# Antibody mutations at the surface of a DUF3107 protein

The target was a DUF3107 domain-containing protein from Schaalia.

Target sequence: MNITVGLRAVPREITLDVDMTHDDLFHAVDAALQSGVSLRLSDTRGEKFLFPAQSIGYVQVAAQQKHRVGFSIQ

Starting antibody Fv, numbered sequentially along each chain: VH: QVQLQQSGPGLVKPSQTLSLTCAISGDSVTSSKNAWNWIRQSPSRGLEWLGRIYFLGEQFNDYALSVKSRITINPDTSKNQFSLQLNSVTPEDTAVYYCARLNLLKGPGLDIWGQGTLVTVSS VL: DIQMTQSPSSLSASVGDRVTITCRASQTVFSFLAWYQQKPGKAPKLLIYAADKLESGVPSRFSGSGSGTDFTLTISSLQPEDFATYYCQQFAELPTFGQGTKVEIK

The two are predicted to dock like this:
């Protein structure tokens, strides 16, 4: 799942590919914003990211792209 | 609802490992709704947060810098518990130890506490 | 680590008095702050979470205010059962407690 994390007070974004469900991601984001725990993510290559709660401006999930190739049946 | 019951020895010799357990009833130790904390209190240092364990897709541990080299917090899912191990203790580690819950979606505050365990580090 | 400094360290007041206790953080903690009451021999009891939200079952004479670095716990009309020590705790980084404020009833 491709996501973008917007950082507070800076014009930079960080884009990640994470192996999580939408529900698990938004639960982790909500936990950070509500309780002050860090948002901790691993990308699909195993790289670790830590976002302090106060640094998070927004989190965006890229729309899942589904392509129709021709007029295939099923 | 959620209740926390502490257990473990009240006397530990210097250089040994302090080991305590907190049993949880009313929710799972691996529930993604909670973080499970250890705190201690002594007359000289007051209340001191030691660390926490929580599960958001995977297990996360946070430890206070003052004890990070000596502390471990582990879950025991079969007994629905979490533990504190503090290595290489000295008399300065003498304190009342508490376990406590943070509800991650409610907000910052430890709303449920164990009963406390006095641990004395002495020869 | 974020240092939390409470003021005063202790105070004496009469039943019915309005009591204020302050907590100052060494850097912003936004609203990631809680207040606790502790009586001798007991675990701390949560009073206020998220700086200004009253915990269920806590009397409405207790209130919290502030954000950023400066926070206040107020007891609007002090009762005899409010003799205790009060602590703040920040959650913006690795949680840390204030040193406590002892409230004594005259």
């Amino acid at each position: 799942m491709n996501i973008t994390v917007g950082l507070r007070a800076v014009p930079r974004e960080i884009t990640l590919d994470v192996d999580m469900t939408h529900d698990d991601l938004f639960h982790a984001v909500d936990a950070a914003l509500q309780s002050g725990v860090s948002l901790r993510l691993s990308d699909t290559r195993g790289e670790k990211f830590l976002f302090p709660a106060q640094s998070i401006g927004y989190v965006q999930v890229a729309a899942q792209q589904k392509h129709r190739v021709g007029f295939s049946i099923q | 609802q959620v209740q926390l019951q502490q257990s473990g020895p009240g006397l530990v010799k210097p250089s040994q490992t302090l080991s305590l357990t907190c049993a949880i009833s009313g929710d799972s130790v691996t529930s993604s709704k909670n973080a499970w904390n250890w705190i201690r209190q002594s007359p000289s240092r007051g209340l001191e947060w030691l660390g926490r364990i929580y599960f958001l897709g995977e297990q996360f541990n946070d430890y206070a810098l003052s004890v990070k080299s000596r502390i471990t917090i582990n879950p025991d899912t079969s007994k629905n518990q979490f533990s504190l191990q503090l290595n290489s203790v000295t008399p300065e580690d003498t304190a009342v130890y508490y376990c406590a819950r943070l509800n991650l979606l409610k907000g910052p505050g430890l709303d449920i506490w164990g009963q406390g365990t006095l641990v004395t580090v002495s020869s | 680590d974020i240092q939390m400094t409470q003021s005063p360290s202790s105070l004496s007041a009469s039943v019915g008095d309005r009591v204020t206790i302050t907590c100052r953080a060494s850097q912003t903690v936004f609203s990631f702050l809680a207040w606790y009451q502790q009586k001798p021999g007991k675990a701390p009891k949560l009073l206020i979470y998220a700086a200004d939200k009253l915990e269920s079952g806590v009397p409405s004479r207790f209130s919290g205010s502030g954000s950023g670095t400066d926070f206040t716990l107020t007891i609007s009309s002090l009762q005899p059962e409010d003799f205790a020590t009060y602590y703040c705790q920040q959650f913006a980084e690795l949680p840390t407690f204030g040193q406590g404020t002892k409230v004594e009833i005259k």

None of these binders was made or tested, so all structures and binding effects are predictions.

## Contacts along target residues 27 to 37

Trial 1 changed heavy Tyr54 to Asn and heavy Leu105 to Gln. The tyrosine had rested on target Val37, and the leucine on the helix bearing target His27, Asp30 and Ala31. The predicted hold on the target was far looser than that of the starting design, the first reference. No reliable binding pose emerged, perhaps because both amides offered less nonpolar surface.

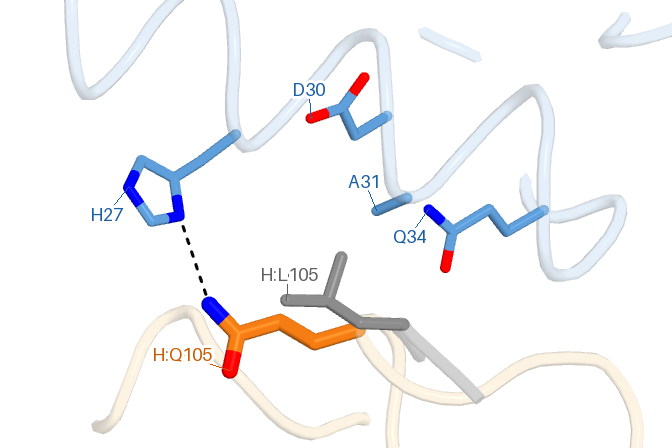
Heavy Leu105 to Gln near target His27, Asp30, Ala31 and Gln34, with the old side chain gray, the new one orange and the target blue. Throughout, dashed lines are the polar contacts of just the one model drawn; only those that persist from model to model count as bonds in the text.

Trial 2 changed heavy Ser32 to Asn and light Phe91 to Leu. The serine had packed against and hydrogen-bonded to target His27, while the phenylalanine grazed target Ser35 and Gly36. With these mutations, predicted affinity rose, and both entered the reference. Asn32 kept the packing and backbone hydrogen bond but lost the other bond to His27. Leu91 remained marginal, and heavy Arg52 gained contact with target Val37. Neither mutation could be credited separately.

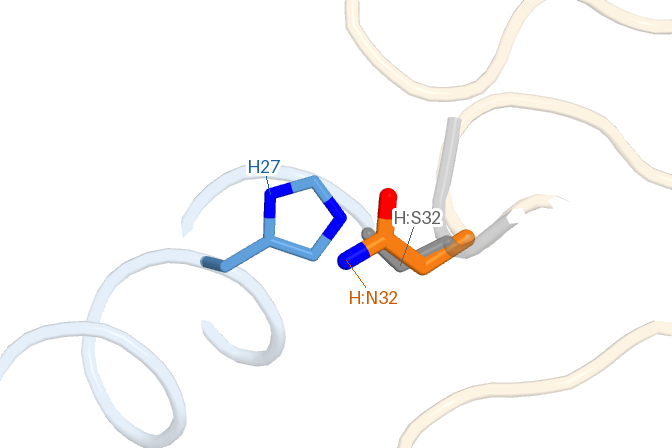
Heavy Ser32 to Asn beside target His27.

Trial 3 changed heavy Leu104, which covered target Ala31 and Val37, to His, and the marginal light Leu91 to Gln. Against the reference, the pair sharply lowered predicted affinity. The model gave no dependable pose. A polar imidazole may have suited that nonpolar patch poorly, though the glutamine could also have contributed.

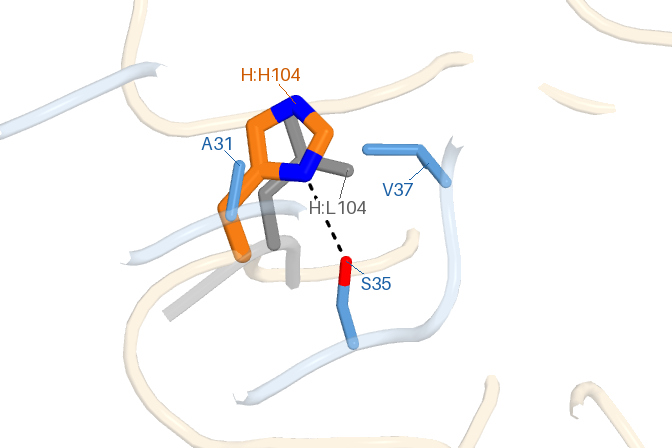
Heavy Leu104 to His near target Ala31, Ser35 and Val37.

## The light-chain edge and the heavy-chain loops

Trial 4 changed only light Phe30, which lay against target Arg8 and Gln54, to Asn. When this was modeled, the complex was stabilized, and Asn30 joined the reference. It kept only the Gln54 contact, but light Phe32 now reached Gln54 too. Light Glu93 gained packing on target Pro52 and a backbone-to-backbone hydrogen bond with target Gly36. A smaller, polar residue may have let the neighboring loops settle closer.

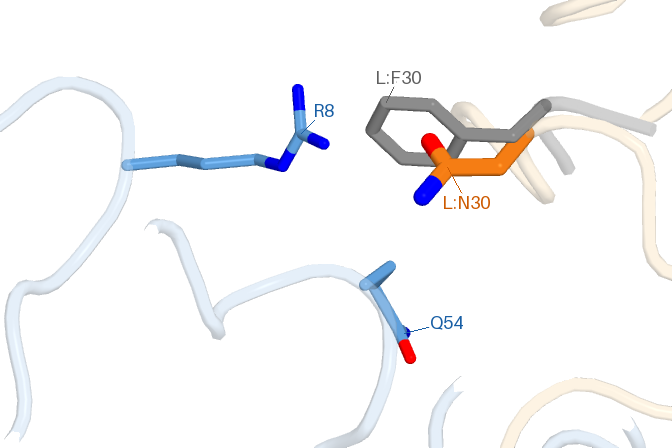
Light Phe30 to Asn beside target Arg8 and Gln54.

Trial 5 changed heavy Tyr54 to Lys and heavy Leu56 to Ile, at positions touching target Val37 and Ala28, respectively. The predicted grip was much looser, and no convincing pose was found. Lysine replaced a flat ring with a flexible, charged chain, the likelier problem, although the branching of isoleucine could also have mattered.

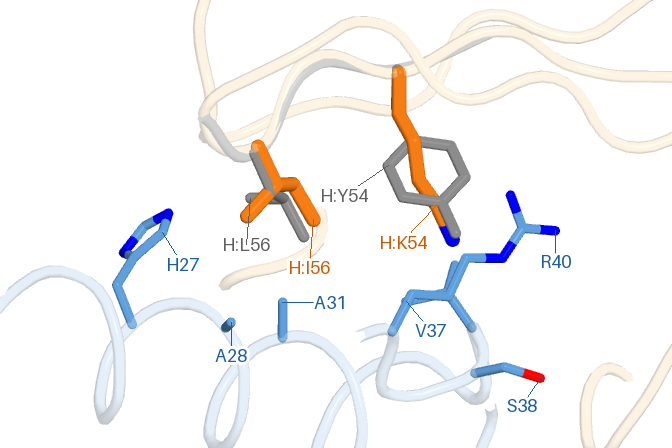
Heavy Tyr54 to Lys and Leu56 to Ile, overlaid on the earlier pose near target His27, Ala28, Ala31, Val37 and Arg40.

Trial 6 changed light Leu91, at the fringe of target Ser35 and Gly36, to Ser. With serine, predicted affinity stayed about where it was, and the reference kept leucine. Ser91 hydrogen-bonded to the Ser35 backbone, and light Thr28, Asn30 and Ala92 gained contacts with target Gln54. However, heavy Arg52 left target Val37, heavy Pro108 left Ser35, and light Glu93 lost its bond to Gly36. Gains and losses apparently canceled.

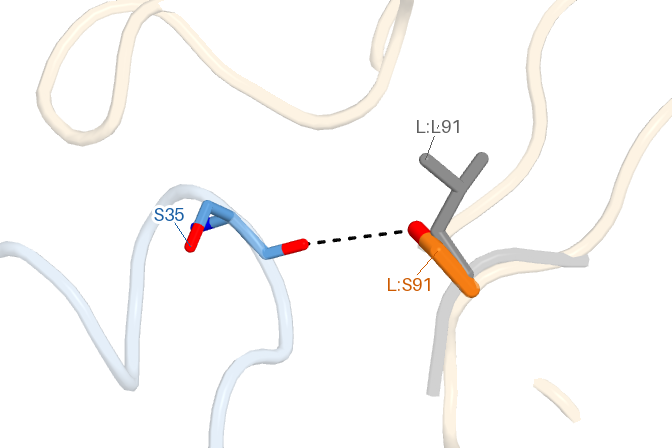
Light Leu91 to Ser beside target Ser35.

Trial 7 changed heavy Phe60 to Ser and heavy Pro108 to Leu. They had packed against target Arg40 and Ser35, respectively. Relative to the reference, the pair greatly lowered predicted affinity. Both contacts persisted, Leu108 added target Gln34, and heavy Glu58 gained a hydrogen bond to target Ser42 and a salt bridge to target Lys48. Yet light Asn30 lost target Gln54, and light Phe32 lost target Leu33 and Ser35. Removing the ring or the rigid proline may have shifted the antibody at the light chain's expense.

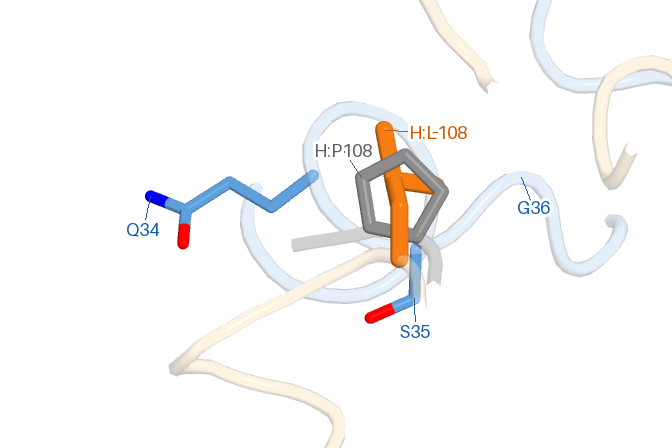
Heavy Pro108 to Leu near target Gln34, Ser35 and Gly36.

## Around target Ser35 and on the flanks

Trial 8 changed heavy Leu102, which packed on target Ser35, to Glu, and heavy Gly107, which brushed target Gln34 and Ser35, to Tyr. In the model, the complex was strongly destabilized and had no trustworthy pose. Burying a carboxylate or crowding the glycine's space could each have been responsible.

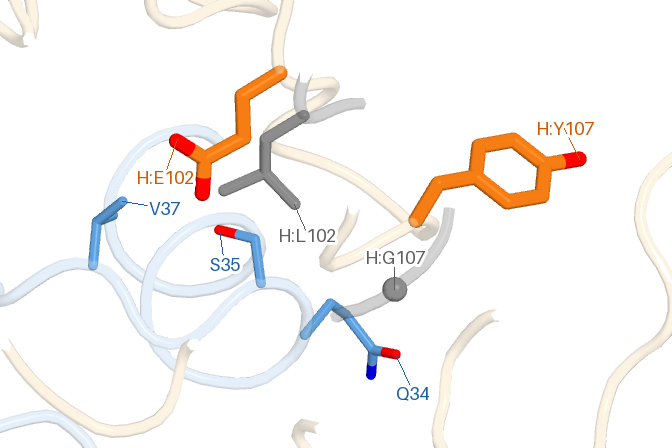
Heavy Leu102 to Glu and Gly107 to Tyr near target Gln34, Ser35 and Val37.

Trial 9 changed heavy Leu102, on target Ser35, to Phe, and light Glu93 to His. The glutamate had bonded through its backbone to target Gly36 and touched target Pro52 and Gln54. The predicted hold was looser. Phe102 stayed on Ser35, while His93 kept the backbone bond and traded its other contacts for target Leu50 and a hydrogen bond to target Ser38. Heavy Tyr54 lost target Val37, and heavy Leu56 slid from target Ala28 to Ala31, suggesting that the rings disturbed packing elsewhere.

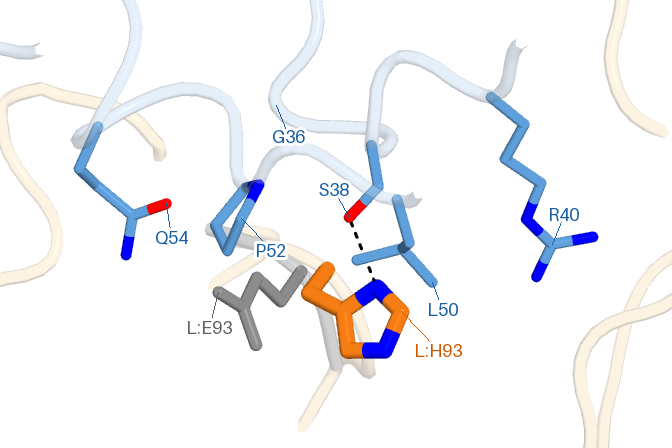
Light Glu93 to His near target Gly36, Ser38, Leu50, Pro52 and Gln54.

Trial 10 changed heavy Gly57, which had no steady target contact, to Asn, and light Asn30, on target Gln54, to Asp. With this pair, predicted affinity rose, and both were carried into the reference. Asn57 reached target Met20. Asp30 kept its packing, hydrogen-bonded to Gln54 and formed a salt bridge with target Arg8. Light Thr28 and Ala92 also engaged Gln54, and heavy Tyr54 hydrogen-bonded to target Arg40. Charge pairing was a plausible reason, but neither mutation was tried alone.

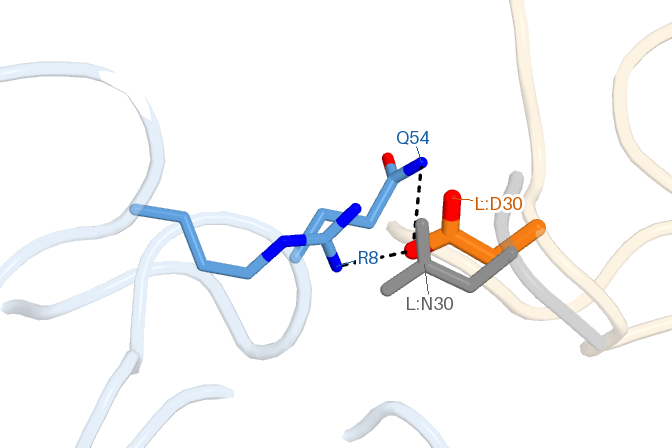
Light Asn30 to Asp beside target Arg8 and Gln54.

Trial 11 changed heavy Tyr54 to Lys and heavy Leu105 to Ser. The tyrosine had engaged target Val37 and Arg40, and the leucine target His27, Asp30 and Ala31. Compared with the reference, these mutations cut predicted affinity steeply, leaving no credible pose. Lysine may have repelled Arg40, and serine was probably too small to cover the helix.

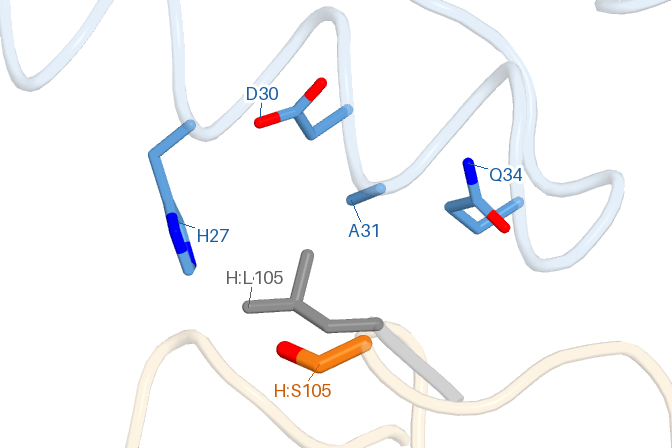
Heavy Leu105 to Ser, overlaid on the earlier pose near target His27, Asp30, Ala31 and Gln34.

Trial 12 changed only heavy Asn57, on target Met20, to Ile. The modeled complex was essentially unaffected, so asparagine stayed. Ile57 touched Met20 and also target Asp24, while heavy Tyr54 lost its hydrogen bond to target Arg40. The position seemed to accept polar and nonpolar side chains alike.

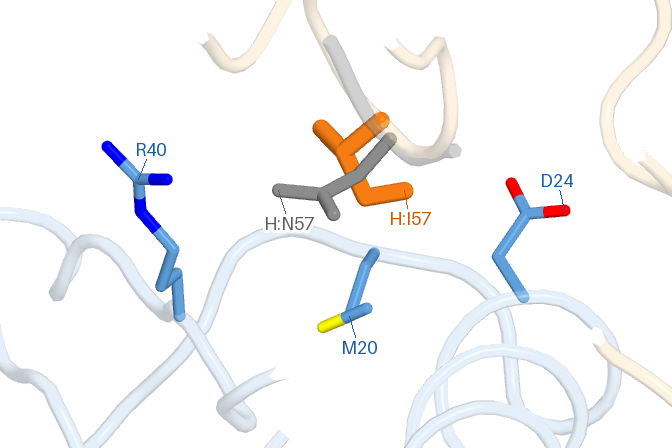
Heavy Asn57 to Ile near target Met20, Asp24 and Arg40.

## The aromatic positions and their neighbors

Trial 13 changed heavy Tyr54, on target Val37 and Arg40, to Arg, and light Phe32 to Asn. The phenylalanine had spanned target Leu33, Ser35, Gly36, Ala53 and Gln54. The predicted hold was far looser, and the pose could not be assigned with confidence. Losing either ring might have been enough, since arginine brought like charge toward Arg40 and asparagine could hardly cover so broad a patch.

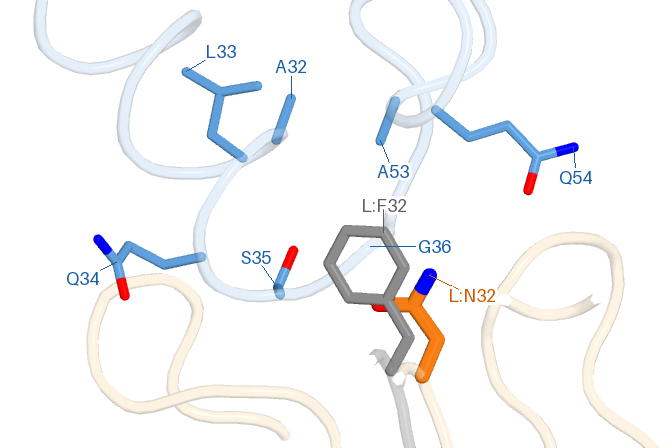
Light Phe32 to Asn near target Leu33, Ser35, Gly36, Ala53 and Gln54.

Trial 14 changed heavy Lys33, which only skimmed target His27, to Leu, and heavy Tyr54, on target Val37 and Arg40, to Arg. With these mutations, predicted affinity fell steeply, and no reliable pose remained. Every replacement of Tyr54 had fared this way regardless of its partner, which implicated the tyrosine without isolating it.

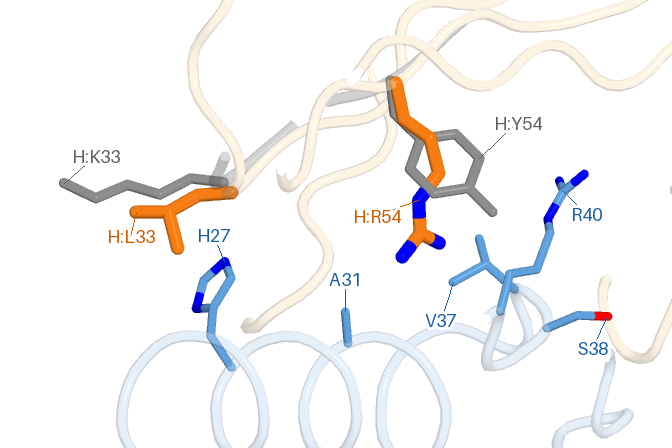
Heavy Tyr54 to Arg and Lys33 to Leu, overlaid on the earlier pose near target His27, Val37 and Arg40.

Trial 15 changed heavy Gly107 to Ile and light Glu93 to Gln. The glycine lay at the margin of target Gln34 and Ser35, and the glutamate by now only grazed target Gly36. Against the reference, the pair greatly lowered predicted affinity and gave no dependable pose. Such faint contacts did not explain this. As in trial 8, the loop may have needed glycine's small size or flexibility.

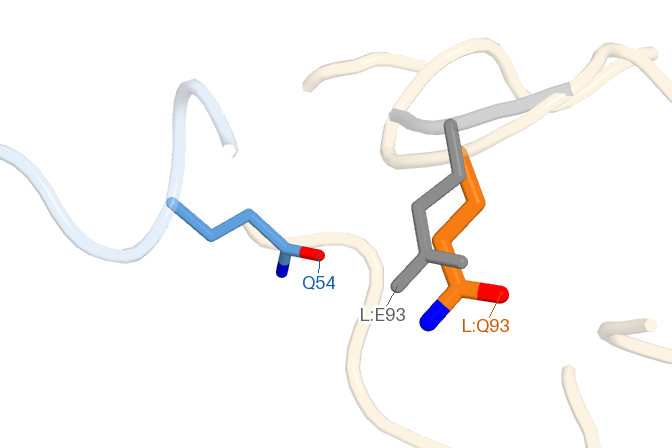
Light Glu93 to Gln, overlaid on the earlier pose near target Gln54.

Trial 16 changed heavy Phe60, on target Arg40, to Tyr, and light Leu91, just brushing target Ser35 and Gly36, to Tyr. When these were modeled, the complex was destabilized. Tyr60 stayed on Arg40, Tyr91 packed against Ser35, and heavy Pro108 reached target Gln34. However, heavy Arg52, Asn57 and Leu102 lost target Val37, Met20 and Ser35, respectively. The added bulk may have displaced the heavy chain.

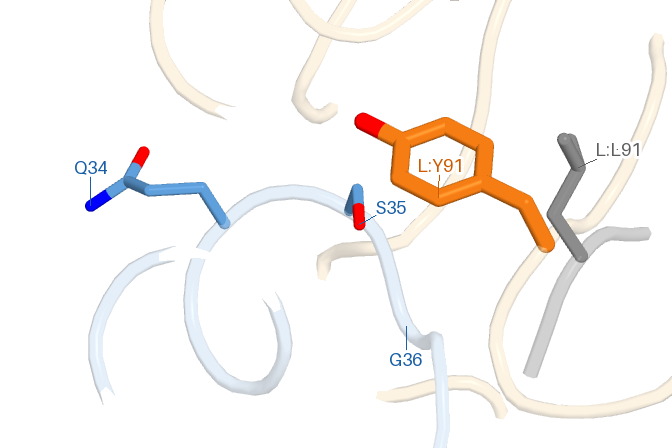
Light Leu91 to Tyr near target Gln34, Ser35 and Gly36.

## The interface as a whole

The best design came from trial 10 and was predicted to bind far better than the start, with a confidently modeled interface. It carried heavy Ser32 to Asn, heavy Gly57 to Asn, light Phe30 to Asp and light Phe91 to Leu.

Final sequences: VH: QVQLQQSGPGLVKPSQTLSLTCAISGDSVTSNKNAWNWIRQSPSRGLEWLGRIYFLNEQFNDYALSVKSRITINPDTSKNQFSLQLNSVTPEDTAVYYCARLNLLKGPGLDIWGQGTLVTVSS VL: DIQMTQSPSSLSASVGDRVTITCRASQTVDSFLAWYQQKPGKAPKLLIYAADKLESGVPSRFSGSGSGTDFTLTISSLQPEDFATYYCQQLAELPTFGQGTKVEIK

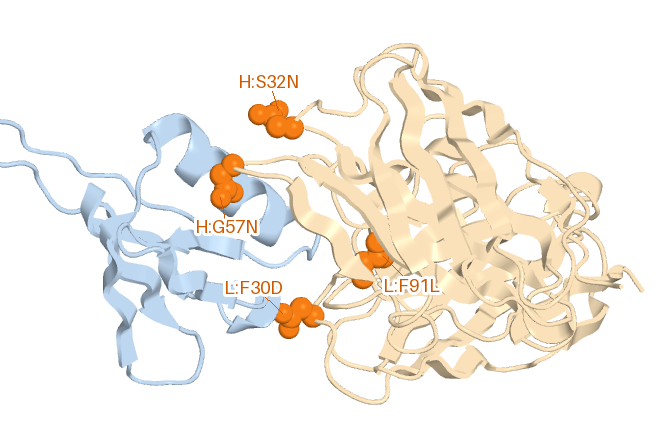
The final complex, with the target pale blue, the binder pale orange and side chains that differ from the start as orange spheres.

The predictions favored a largely nonpolar center, with heavy Leu102, Leu104 and Leu105 covering the target from His27 to Val37. They favored aromatic rings at heavy 54, between target Val37 and Arg40, and at light 32, across target Leu33, Gly36 and Ala53. Heavy Phe60 and Asp62 met Arg40 with a ring and an opposite charge. At the edges, they favored Asn at heavy 32, beside target His27, and a small polar or acidic residue at light 30, facing target Arg8 and Gln54. Heavy 57 accepted Asn or Ile, and light 91 accepted Leu or Ser.

The predictions disfavored positive charge at heavy 54, polar replacements for the central leucines, bulk at heavy 107 and additional rings around target Ser35. These cautions were inferred from paired mutations, so each individual position remained less certain than the overall pattern.